The target is a cytochrome P460 domain-containing protein from bacteria.

Target sequence: MIRKASALVLGLGLIASVALADEERVSFPADYKTTFENYVSLDRVQNHDQIIRLFANDIAIKAAKEGRELPNGSVLVGEVYKAKKDPDGKVATSTLGRRMRDKLAAVAVMEKGEGWGDSFPDGLKNGDWDFAIFKPSGERLNKDLNTCRSCHAPMAKTQHLFSLEHLAQ

Starting minibinder sequence: QKELSKEEIEDLFEEMKDIIRDYKRENRKNKGSPKASKVKEKYKEGMKELFKRYGIDVDLDNFEEFVKEVLQ

Predicted complex (target, then binder):
Amino acid sequence: MIRKASALVLGLGLIASVALADEERVSFPADYKTTFENYVSLDRVQNHDQIIRLFANDIAIKAAKEGRELPNGSVLVGEVYKAKKDPDGKVATSTLGRRMRDKLAAVAVMEKGEGWGDSFPDGLKNGDWDFAIFKPSGERLNKDLNTCRSCHAPMAKTQHLFSLEHLAQ
Amino acid sequence: QKELSKEEIEDLFEEMKDIIRDYKRENRKNKGSPKASKVKEKYKEGMKELFKRYGIDVDLDNFEEFVKEVLQ
Repeated sequence: MIRKASALVLGLGLIASVALADEERVSFPADYKTTFENYVSLDRVQNHDQIIRLFANDIAIKAAKEGRELPNGSVLVGEVYKAKKDPDGKVATSTLGRRMRDKLAAVAVMEKGEGWGDSFPDGLKNGDWDFAIFKPSGERLNKDLNTCRSCHAPMAKTQHLFSLEHLAQ
Repeated sequence: QKELSKEEIEDLFEEMKDIIRDYKRENRKNKGSPKASKVKEKYKEGMKELFKRYGIDVDLDNFEEFVKEVLQ
């Protein structure tokens, strides 16, 4: 009797694993260019051929500037651009030593929702942050988001963000 | 001066603001040092290069006033 209840609990654990397929929690914030703040542009460290332009909604900006944990409903947008190449195929840089934008390749979004992290194992848990990637058109891309989750997960000291210091400025 | 599309104007303005943000940060780090004038000249030239990529020749002799106008 008690051992049958234990098997039932394991079955519920598998149901929780299926709930991880709810990767569509993070929506495309269609008006982000006009309603969010573009707070920094960076040459991407993780990919030498890319530039990322970062945006955040008002509640994220306010919390970061006040030194607080970003609240549920915080949304961050990353516009991932390809970098221009010179005729030799090398990444072209301006006189300021910055990569120069070519075409927009993808729009990455992070959003924080209450309890959203509860179903992730430790190596993929980013508090209550979750992720999505979209085409420039806003069409959702079917990508393995665990790459995003695993890269961000160790960064608890900066709220799982690479750009927290820029956001707080 | 070349006529720019709406998208080109928006891209130019975004890139101007990116340069200005980087300028203000680096200028702050070098406040009161002999390097401050070189920082200003570096970013002035970078801004001219940006405009030239859009086919525009600009005179930025009053760079600080230009920066304030863009941020309004």

All structures and binding outcomes here are computational predictions, not measurements.

## Variant 1: D11→S, E15→Q, I56→Q

In the binder's first helix, D11 makes a backbone hydrogen bond to target R101 and E15 rests against that arginine, while loop residue I56 has no stable target contact. For D11→S, E15→Q and I56→Q together, predicted binding is higher than at the start.

S11 only grazes R101, Q15 keeps the packing, and Q56 stays off the interface. Binder D18 gains a salt bridge to R101, which may help, though no single mutation can be credited. This variant becomes the incumbent, the design on which further mutations are made.

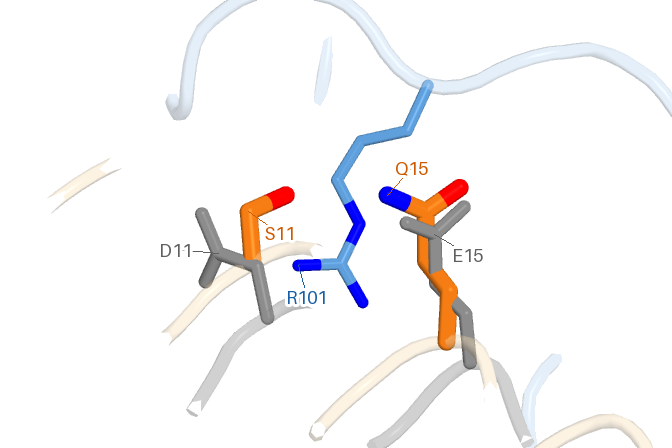
D11→S and E15→Q beside target R101, with old side chains gray, new ones orange and target residues blue. Dashes in these pictures mark polar contacts in a single prediction; the text follows the consensus of the predictions, so the two can differ.

## Variant 2: S11→R, R25→Y

S11→R and R25→Y alter first-helix residues that respectively graze target R101 and hydrogen-bond to target Q169. Relative to the incumbent, modelled binding deteriorates.

R11 hydrogen-bonds to the backbone of target D102, and Y25 to target E165 while leaning on Q169. However, R11 brings positive charge close to R101, and binder Q15 loses its packing there. Repulsion may outweigh the new bonds, and neither mutation is kept.

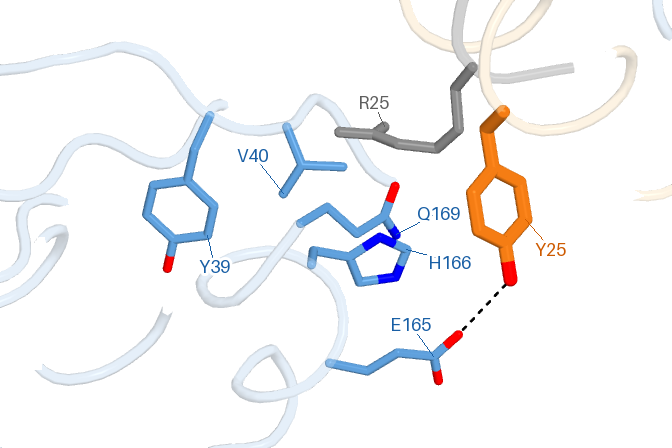
R25→Y with target Y39, V40, E165, H166 and Q169.

## Variant 3: R25→N, K42→E

R25→N shortens the partner of target Q169, and K42→E reverses the charge of a second-helix residue lying against target L96. This variant's affinity is estimated to be far lower than the incumbent's.

It cannot be placed reliably on the target, so its contacts are unknown. Either lost reach or reversed charge could be responsible, and the incumbent stands.

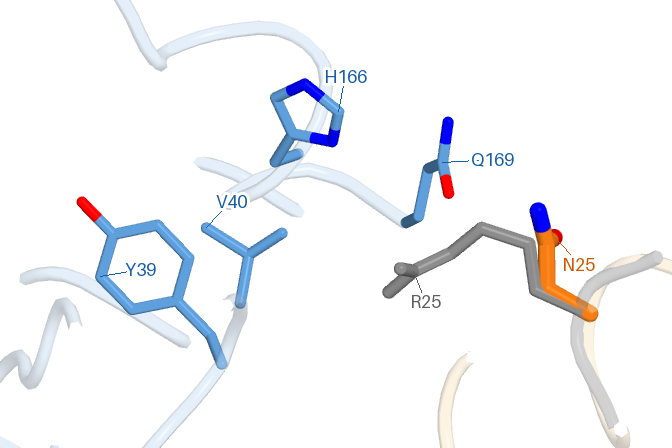
R25→N overlaid on the incumbent's pose, near target Y39, V40, H166 and Q169.

## Variant 4: K29→R, R53→Y

Binder K29, in the first helix, has no lasting target contact, while binder R53, in the second, rests on target M100. Once K29→R and R53→Y are in the sequence, affinity is expected to be about unchanged.

R29 brushes target Q169, and Y53 lies against target K84 and M100, while binder D18 loses its packing with target S41. These small changes may offset one another, and the pair is not adopted.

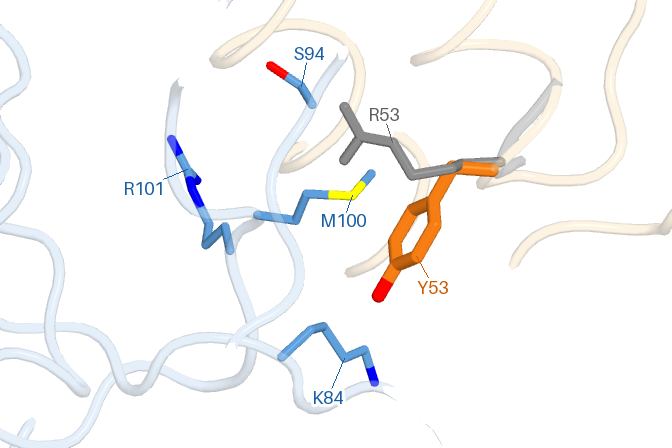
Binder R53→Y with target K84, S94, M100 and R101.

## Variant 5: F51→L

F51, in the binder's second helix, makes no persistent contact with the target. The binder carrying F51→L is predicted to outperform the incumbent.

L51 also stays off the interface. Elsewhere, binder E14 gains packing against target R101, and binder D18 loses its salt bridge to that arginine. The contacts do not clearly explain the gain, although the helices may settle differently around the smaller side chain. F51→L joins the incumbent.

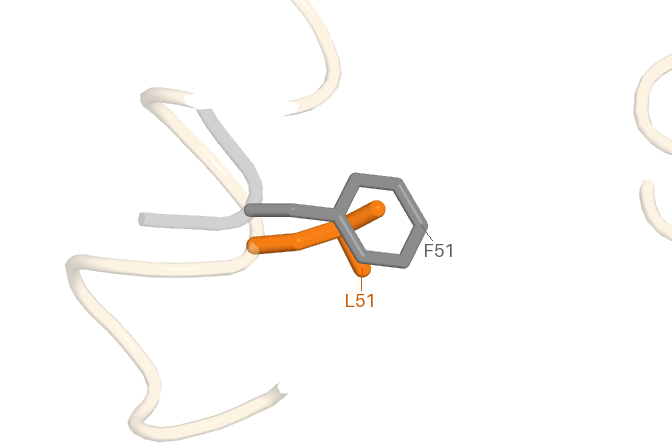
F51→L, with no target residue near enough to draw.

## Variant 6: E49→Q

Binder E49, in the second helix, lies against target S94 and T95 and hydrogen-bonds to the backbone and side chain of T95. For E49→Q, computed binding is lower.

Q49 preserves these contacts, so they do not explain the decline. A neutral amide may accept hydrogen bonds less strongly than a carboxylate. Farther away, binder E10 loses its salt bridge to target K33, and binder D18 gains a hydrogen bond to target S41. E49 stays.

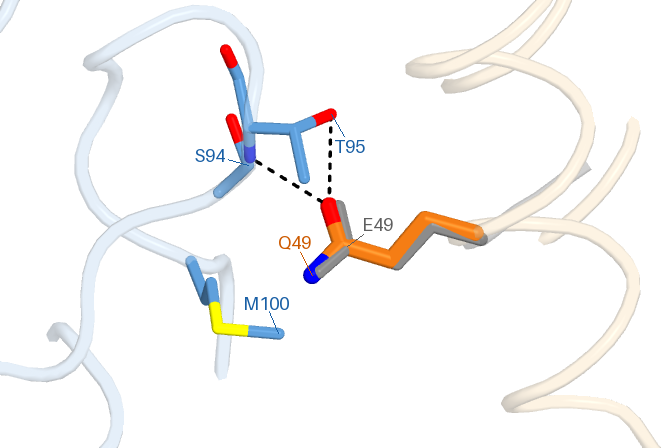
E49→Q with target S94, T95 and M100.

## Variant 7: E14→H

E14→H replaces a first-helix glutamate that forms salt bridges with target K33, R53 and R101, though it also sits near the like charge of target E79. Against the incumbent, predicted binding deteriorates sharply.

No dependable bound structure emerges. A mostly neutral histidine probably cannot satisfy this positively charged cluster, and E14 is retained.

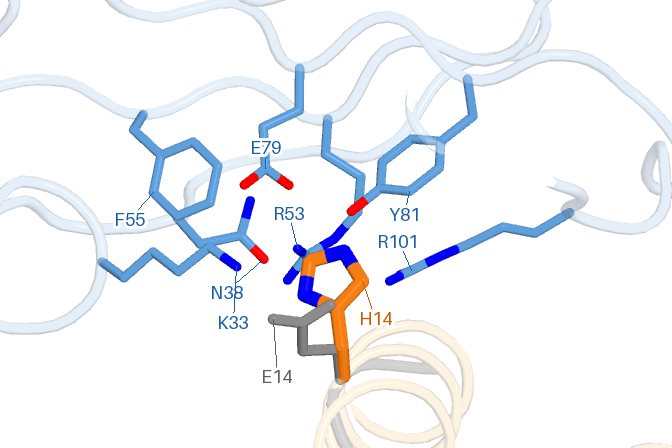
E14→H superimposed on the incumbent's pose, among target residues including K33, R53, E79 and R101.

## Variant 8: E45→N

Binder E45, in the second helix, only skims target T95. The E45→N variant's affinity is estimated to be close to the incumbent's.

N45 touches T95 just as lightly, suggesting that this peripheral charge contributes little. The mutation is not carried forward.

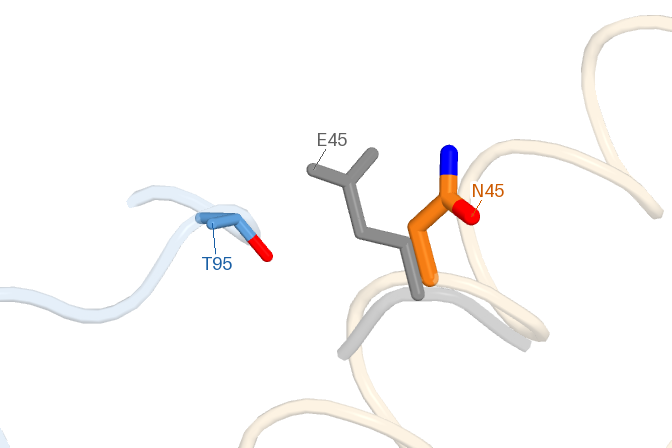
E45→N beside target T95.

## Variant 9: R21→S

Binder R21, in the first helix, hydrogen-bonds to target N38 and lies across Y39 and V40 in the same strand. With R21→S in the sequence, affinity is expected to be much lower.

The variant's position on the target is uncertain. Serine is probably too short to provide arginine's combination of packing and hydrogen bonding, and R21 remains.

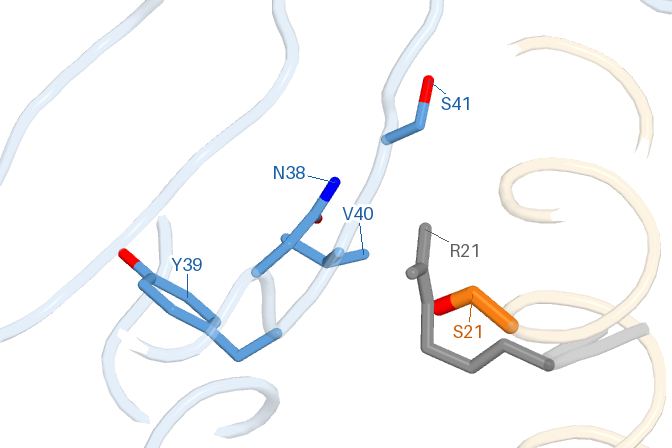
R21→S with target N38, Y39, V40 and S41.

## Variant 10: E14→D, R53→F

E14→D shortens the acid that bridges target K33, R53 and R101, while binder R53→F replaces the side chain resting on target M100. The binder carrying both is predicted to underperform the incumbent.

D14 keeps its salt bridges to the arginines but loses K33. F53 lies against target K84 and M100, and binder D18 gains a hydrogen bond to target S41. Aspartate's shorter reach is a plausible cause, although neither mutation is tested alone. Both are dropped.

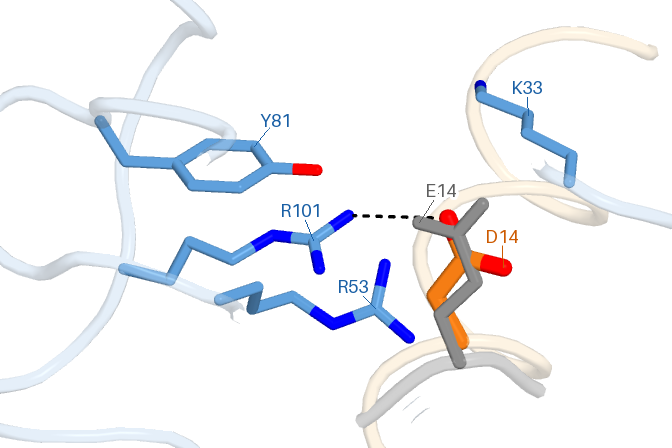
E14→D with target K33, R53, Y81 and R101.

## Variant 11: E49→R

Binder E49 engages the target loop at S94 and T95, hydrogen-bonding to the threonine. For E49→R, modelled binding is far lower.

The new contacts cannot be assigned with confidence. Arginine is longer, positively charged and a hydrogen-bond donor, so this result and E49→Q both suggest that the loop prefers a charged acceptor. The incumbent is unchanged.

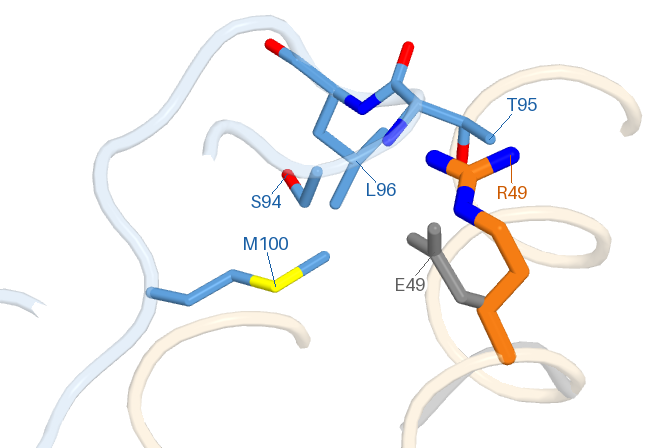
E49→R laid over the incumbent's pose, beside target S94, T95, L96 and M100.

## Variant 12: D18→Q, K42→L, E49→N

Binder D18 touches target S41 and forms a salt bridge with target R53, while binder K42 meets target L96 and binder E49 holds target S94 and T95. With D18→Q, K42→L and E49→N, predicted binding deteriorates greatly relative to the incumbent.

No trustworthy placement is found. Neutralizing acids on both helices could account for this, but their effects cannot be separated from that of K42→L. None is kept.

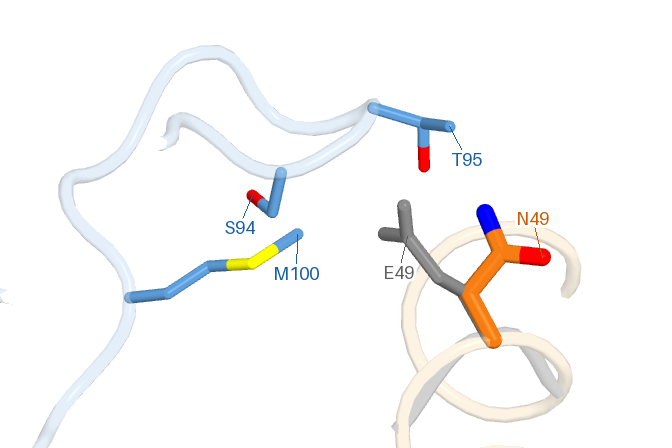
E49→N overlaid on the incumbent's pose, with target S94, T95 and M100.

## Variant 13: K24→Q, Y54→F

Neither K24 in the binder's first helix nor Y54 in its second contacts the target consistently. The affinity of the variant with K24→Q and Y54→F is estimated to be higher than the incumbent's.

The new residues likewise stay off the interface, so direct contacts do not explain the gain. Binder E14 is no longer close to target E79, which may indirectly relieve repulsion. Both mutations enter the incumbent, their separate contributions unknown.

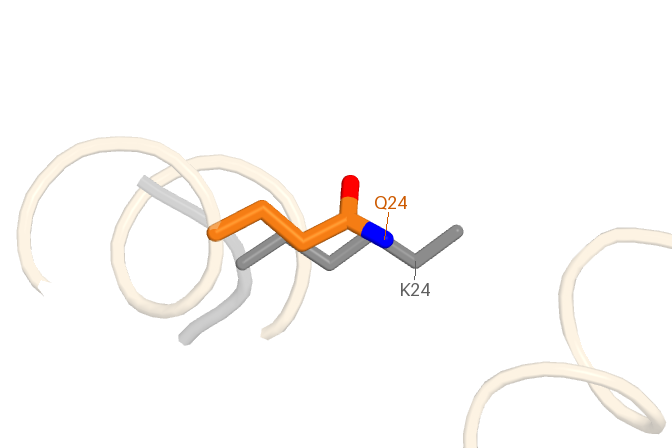
K24→Q, with no target residue within drawing range.

## Variant 14: Q15→L, R21→S, D22→N

Along the binder's first helix, Q15 leans on target R101, R21 grips the target strand from N38 to V40, and D22 forms a salt bridge with target R98. Once Q15→L, R21→S and D22→N are introduced, affinity is expected to be far lower.

The bound arrangement is unresolved. R21→S alone causes a large predicted loss in variant 9 and may suffice here, so little can be inferred about its companions. All are discarded.

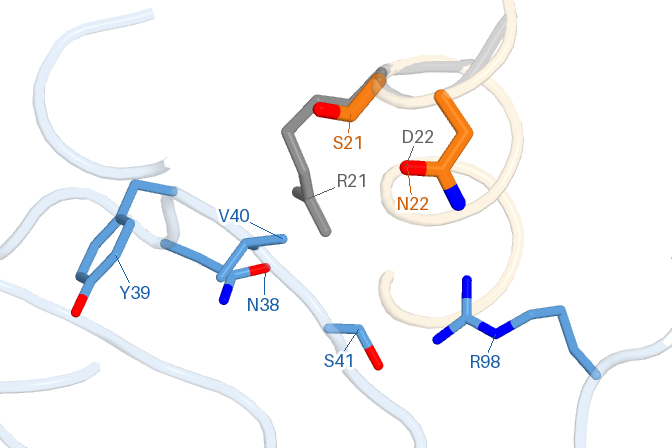
R21→S and D22→N superimposed on the incumbent's pose, with target N38, Y39, V40, S41 and R98.

## Variant 15: R53→H

Binder R53 sits against target M100. The binder carrying R53→H roughly matches the incumbent in computed binding.

H53 keeps that contact, as tyrosine and phenylalanine do, suggesting that it depends more on bulk than on charge. The arginine stays.

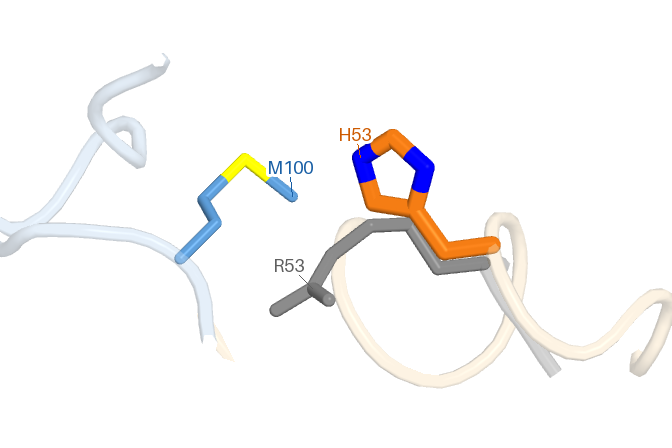
Binder R53→H beside target M100.

## The resulting design

The best design carries D11→S, E15→Q, K24→Q, F51→L, Y54→F and I56→Q. It is predicted to bind far better than the starting design, with a confidently modelled interface.

Final sequence: QKELSKEEIESLFEQMKDIIRDYQRENRKNKGSPKASKVKEKYKEGMKELLKRFGQDVDLDNFEEFVKEVLQ

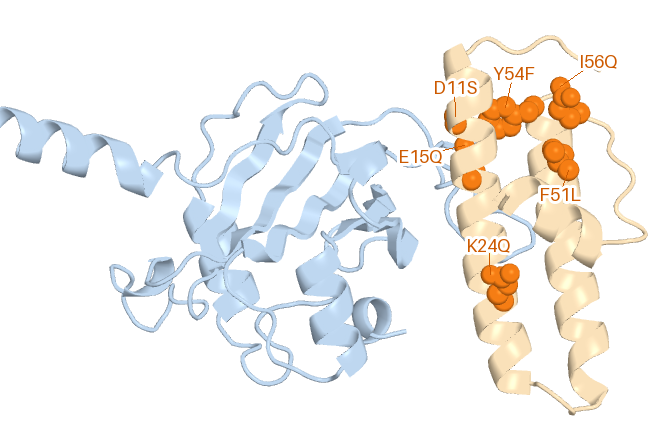
The final complex, with the target pale blue, the binder pale orange and side chains that differ from the start as orange spheres.

On the binder's first helix, the predictions favor acids facing the target's basic residues, above all a glutamate at position 14 reaching target K33, R53 and R101. Binder E10, D18 and D22 pair with target K33, R53 and R98 respectively, though none is mutated alone. A long arginine is favored at binder position 21, along the target's N38 to V40 strand, and less certainly at position 25, beside target Q169.

On the second helix, the predictions favor glutamate at position 49 against target S94 and T95. Binder K42 and Y43 join first-helix I19 in offering nonpolar surface to target L96, while binder position 53 appears to tolerate other bulky side chains on target M100. Predicted gains can also come from positions off the interface. The changes to avoid are removing the negative charge at binder position 14 or 49, truncating R21 and, more tentatively, placing positive charge beside target R101.